The target is a YwqI/YxiC family protein from Peribacillus asahii.

Target sequence: MQVSKEIKIRYDEVEKALNKVQTSTGLIQFTVPSIEGSNELNAVIKITDINKDLATLAQSYQALLLTNIKATQSSVEAMKETDEVISASIKRSQV

Starting minibinder: GSGSEKALEKQGKKIKKLVKKVAKINPEYAEVVKKVLLAAKEPQQLIVEIFDDVPEELAKLLDKAIDIIEDKVDDIDDDE

All structures and effects on binding described here come from computation, not from experiment.

## Variant 1: K41R/I68Y

K41R/I68Y comes out level with the starting design in the prediction, so that design remains the parent. Binder position 41 makes no steady target contact with either side chain. On helix 3, I68 only grazes target D53, whereas tyrosine rests against it and forms a hydrogen bond. Binder K72 meanwhile loses its salt bridge to target D49, so gains and losses may cancel.

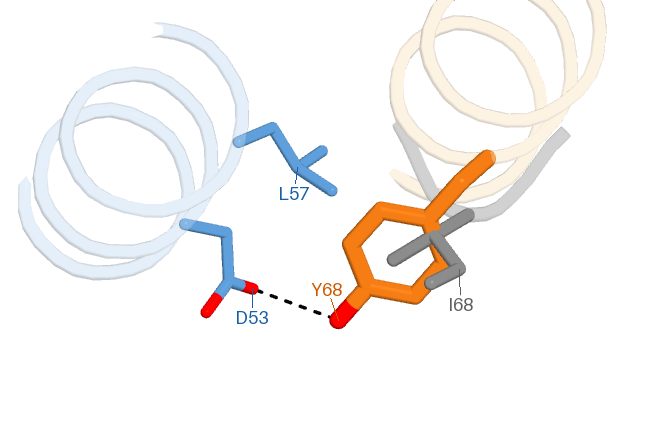
I68Y beside target D53 and L57, with the old side chain gray, the new one orange and target residues blue. Each close-up shows one of several predicted models, with close polar atoms joined by dashes; only those that persist from model to model count as bonds in the text.

## Variant 2: Y29K/I50L

Y29K/I50L falls behind the parent in the prediction. On helix 2, Y29 lies against target I35, I47, I50 and N51 and hydrogen-bonds to N51; lysine keeps only I47. The side chain at binder position 50 moves from target A17 to R10, and the pose shifts. A charged group probably suits the isoleucine patch poorly, though either substitution could be responsible.

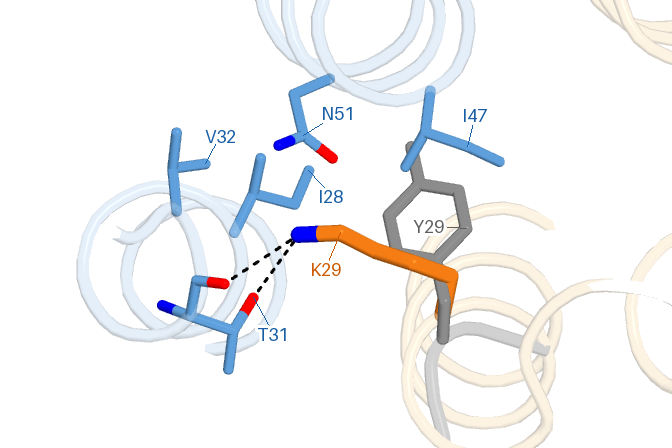
Y29K near target I28, I47 and N51, with the old binder overlaid on the new pose.

## Variant 3: I68F

I68F comes out behind in the prediction. The parent's isoleucine only brushes target D53, and the variant cannot be placed reliably on the target, so contacts do not explain the result. Phenylalanine lacks the hydroxyl of the tyrosine tried earlier and may be a poorer neighbour for an aspartate.

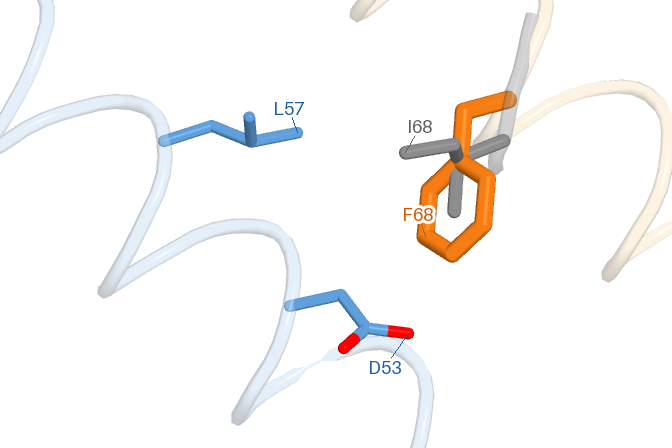
I68F with target D53 and L57.

## Variant 4: K72L/V73F

The prediction puts K72L/V73F far behind, with no dependable binding geometry. In the parent, K72 on helix 3 lies along target D49 and I50 and forms salt bridges with D49 and D53, while binder V73 scarcely reaches target I50. Leucine cannot pair with those acids, which is a plausible cost, but the bulk of F73 may also interfere.

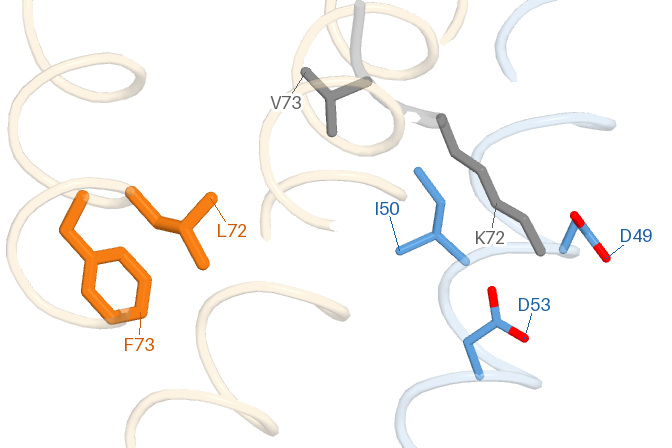
K72L/V73F near target D49, I50 and D53, with the variant overlaid on the parent's pose.

## Variant 5: Y29F/Q44F

Y29F/Q44F lands behind the parent in the prediction. Both substitutions remove hydrogen-bonding groups from helix 2, where Y29 bonds to target N51 and Q44 to target Y61. Those bonds may help hold the helix in register, but the variant's placement is too uncertain to show what the phenylalanines do.

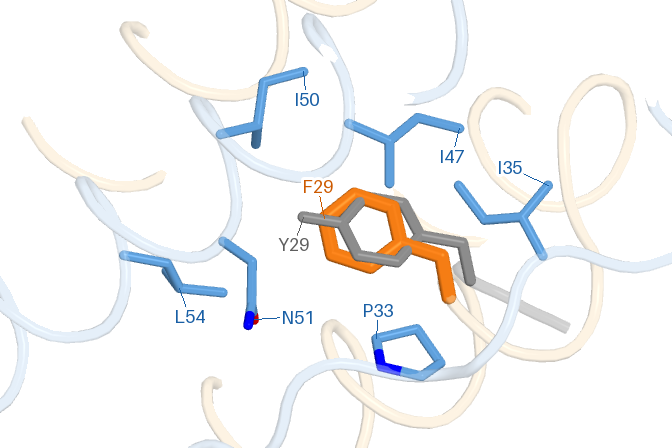
Y29F among target P33, I35, I47, I50, N51 and L54.

## Variant 6: P43Q

P43Q comes out behind in the prediction. The proline, in helix 2, sits against target S24 and L65. Glutamine keeps these neighbours, reaches target I28, and hydrogen-bonds to S24, T25 and the backbone of V21. The richer contacts do not explain the loss; possibly burying an amide costs more than its bonds return, or proline shapes the helix favorably.

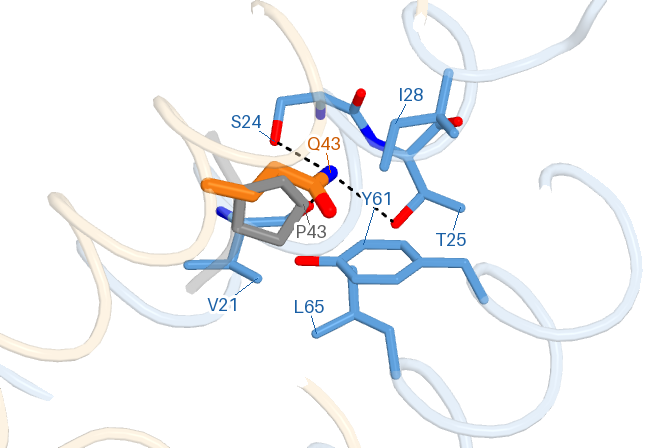
P43Q with target V21, S24, T25, I28 and L65.

## Variant 7: Y29W/A40M

Y29W/A40M comes out far ahead in the prediction and becomes the parent. W29 preserves the contacts with target I35, I47, I50 and N51 and still hydrogen-bonds to N51, though no longer to its backbone. Where binder A40 touches only target Y61, methionine also reaches I28, L57 and A58. Both larger side chains probably cover more nonpolar surface, but their shares of the gain are not separated.

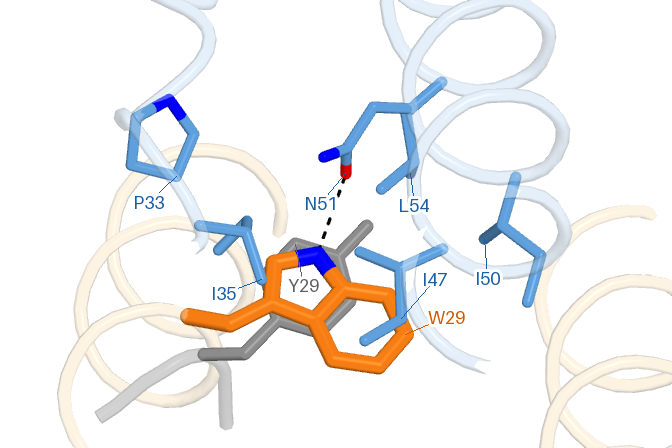
Y29W among target P33, I35, I47, I50, N51 and L54.

## Variant 8: M40L

With M40L, the design drops behind the new parent in the prediction. Leucine retains target L57, A58 and Y61 but exchanges I28 for V21, and binder A39 loses target I28 too. Hydrophobicity alone seems insufficient here: the longer, unbranched methionine may better span the space between target I28 and Y61.

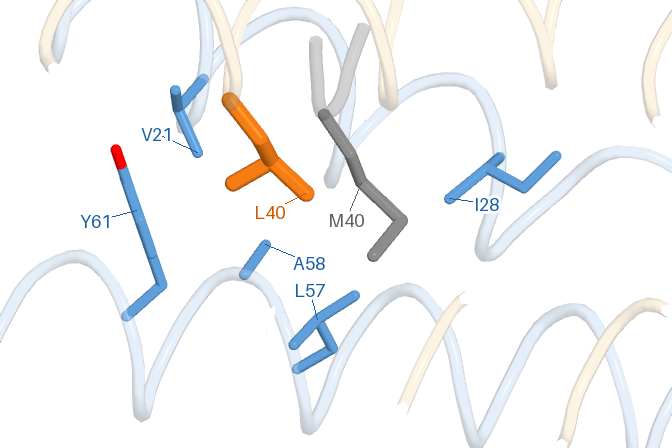
M40L with target V21, I28, L57, A58 and Y61.

## Variant 9: I25Y/W29S

I25Y/W29S ends up behind in the prediction. Serine still hydrogen-bonds to target N51 but gives up the ring's packing against target I35, I47 and I50. On helix 1, Y25 touches target I47, whereas I25 has a backbone hydrogen bond to target N39. This suggests that a bond to N51, even with a tyrosine nearby, cannot replace the large ring.

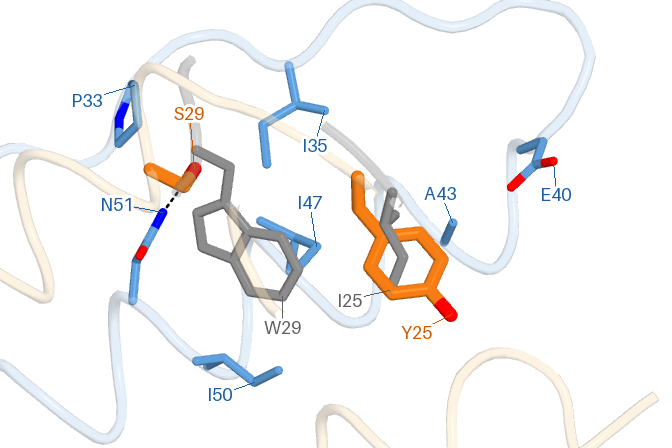
I25Y/W29S near target I35, E40, A43, I47, I50 and N51.

## Variant 10: W29L/L58K

In the prediction, W29L/L58K falls far behind. L29 touches only target P33 and I50 and has no bond to N51. On helix 3, L58 lies against target Y61, L64 and L65, while lysine keeps L65 and turns toward N68. Separate nonpolar patches lose coverage together, which may account for the size of the drop.

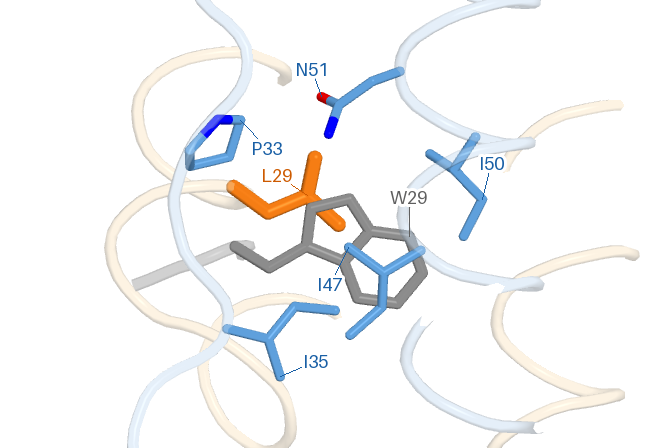
W29L with target P33, I35, I47, I50 and N51.

## Variant 11: E42H/F51R

E42H/F51R comes out far behind in the prediction. Binder position 42 only skims target S24 with either residue. F51, on helix 2, covers target V14 and L18, and arginine leaves both for T72. Exchanging a ring for a charge at this hydrophobic site is the likelier cause, although it is not tested alone.

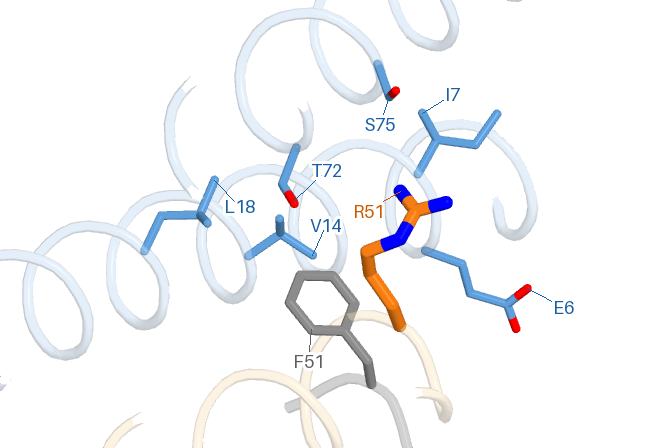
F51R near target V14, L18, T72 and S75.

## Variant 12: A39W/L46Y

The prediction places A39W/L46Y behind the parent. Despite its size, W39 finds no partner beyond target I28, which alanine already touches. Y46 keeps target K20 but loses the leucine's contact with V21. Along the same helix, binder W29, M40 and P43 lose packing against target N51, I28 and S24, respectively, so the added bulk may disturb how helix 2 sits.

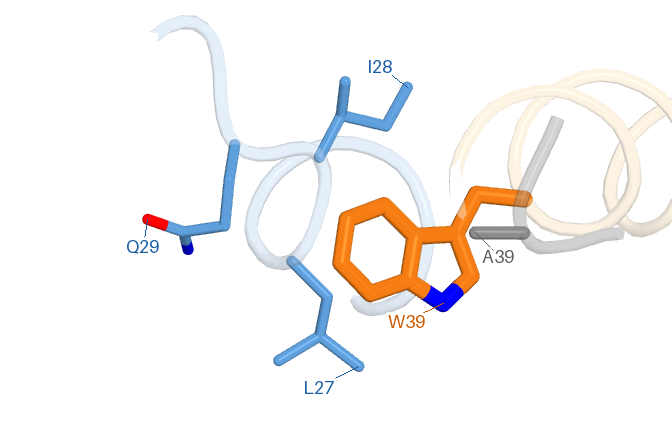
A39W beside target L27, I28 and Q29.

## Variant 13: V32A

V32A moves ahead in the prediction and is carried forward. Binder V32, on helix 2, meets F30 and P33 in a target loop, and alanine keeps only P33. Binder D79 also loses a hydrogen bond to target N42. No new contact explains the gain; perhaps the smaller side chain lets the helix sit more comfortably against the loop.

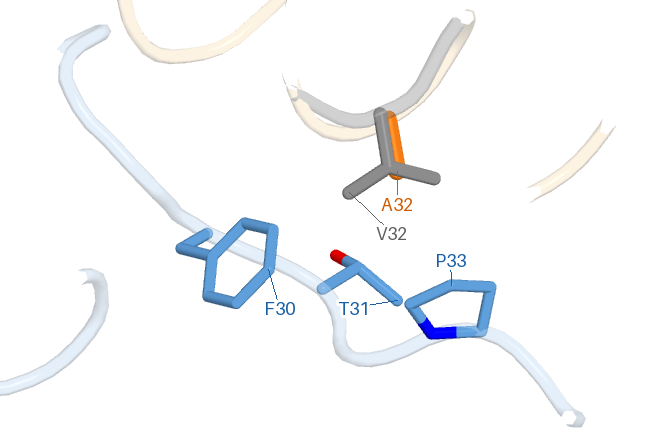
V32A beside target F30, T31 and P33.

## Variant 14: I50R

I50R comes out behind the updated parent in the prediction. Binder I50 rests on target A17, whereas arginine lies against target R10. Binder M40 and I76 also lose target L57 and I50, respectively. Leucine made the same switch to R10 in variant 2, so leaving the nonpolar site at A17 may matter in addition to any repulsion between arginines.

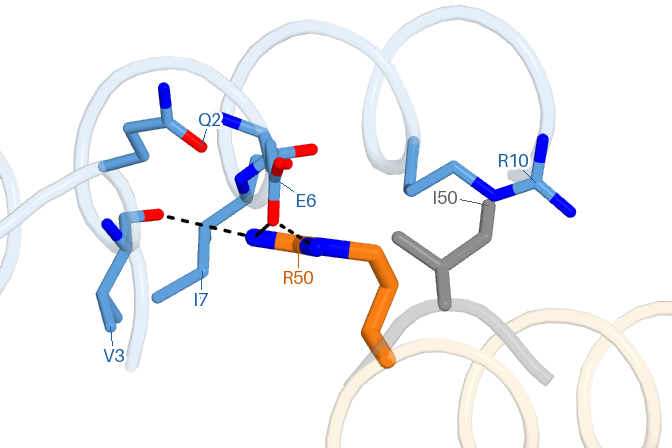
I50R near target E6, I7 and R10, with the old binder overlaid on the new pose.

## Variant 15: A59I/I68K

A59I/I68K pulls ahead in the prediction and becomes the parent. Neither helix 3 position does much directly: I59 just grazes target Y61, and position 68 has no steady contact before or after. Elsewhere, binder I50 gains target V14 and L18, and F51 gains target T72, while M40 loses target A58 and its backbone bond to Y61. The benefit may be an indirect adjustment of packing, and it cannot be assigned to either substitution.

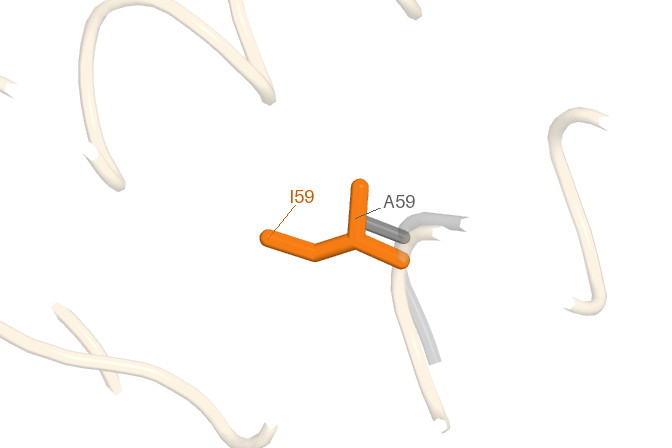
A59I, with no target residue near enough to be drawn.

## Variant 16: L58P

L58P is roughly even with the parent in the prediction and is not kept. Proline retains the packing and backbone hydrogen bond with target Y61 but gives up L64 and L65, and binder Q44 loses its bond to Y61. Since the lysine in variant 10 lost Y61, that tyrosine may be the partner that matters most at this position.

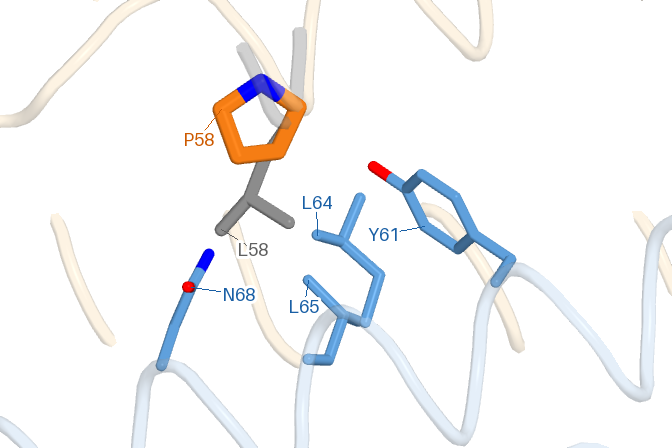
L58P with target Y61, L64, L65 and N68.

## Variant 17: M40W/I76D

M40W/I76D drops far behind in the prediction. W40 keeps the methionine's partners and adds target A58 and a backbone bond to Y61, but the pose shifts, and binder A32, A39 and P43 lose target P33, I28 and S24, respectively. On helix 3, I76 lies against target K46, I47 and I50, whereas aspartate makes no steady contact. Crowding at 40, lost hydrophobic contact at 76, or both could be responsible.

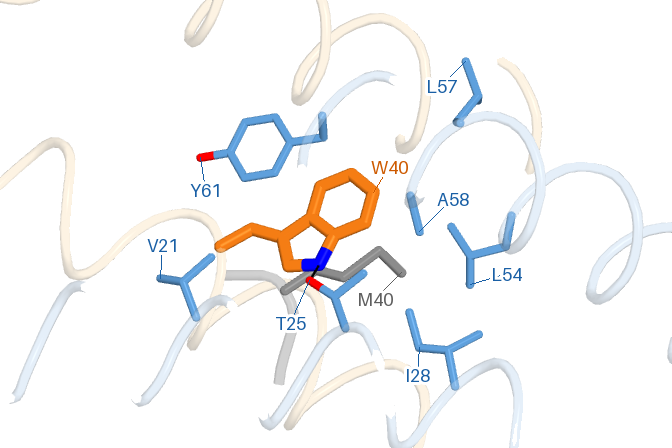
M40W among target V21, I28, L57, A58 and Y61.

## Variant 18: P43A/A65F

P43A/A65F comes out far behind in the prediction. Binder P43 fits against target S24, T25 and L65, while alanine hardly reaches S24 and L65. On helix 3, F65 adds target D53 and T56 to the existing L57 contact, yet binder I50 and F51 both lose target V14. The ring may prop the helices apart while A43 underfills its site, but the effects are not separated.

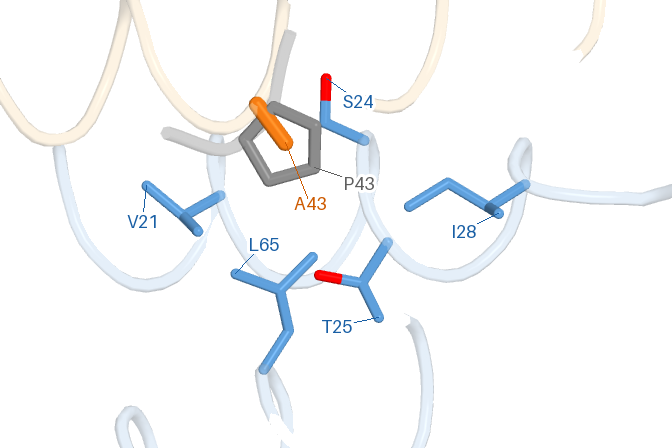
P43A near target V21, S24, T25, I28 and L65.

## Final design

The best design is variant 15, which carries Y29W/V32A/A40M/A59I/I68K. It comes out far ahead of the starting design in the prediction, with a confidently modelled interface.

Final sequence: GSGSEKALEKQGKKIKKLVKKVAKINPEWAEAVKKVLLAMKEPQQLIVEIFDDVPEELIKLLDKAIDKIEDKVDDIDDDE

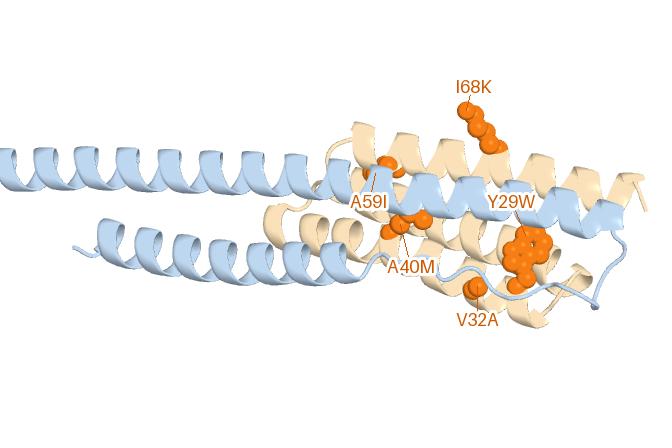
The final complex, with the target pale blue, the binder pale orange and side chains that differ from the start as orange spheres.

The predictions favor a mostly hydrophobic face on binder helices 2 and 3. Position 29 does best with a large ring that covers target I35, I47 and I50 and also hydrogen-bonds to N51. Position 40 does best with a long, flexible nonpolar chain reaching target I28, L57 and Y61. Tryptophan and methionine give the largest gain together, and leucine does not match methionine. Binder I50 and F51 appear best kept as they are, over target V14, A17 and L18, as does I76 against target K46, I47 and I50.

Between these anchors, compact residues are favored: alanine over valine at 32, proline over glutamine at 43, and, on the weaker evidence of paired substitutions, alanine at 39 and 65. Position 58 accepts leucine or proline against target Y61. Along helix 3, the favored design pairs binder K72 with target D49 and D53, and binder D75 and D79 with target K46. The predictions argue against placing charges on the nonpolar patches, removing the polar groups at 29, 44 and 72, or enlarging a side chain simply to add contacts.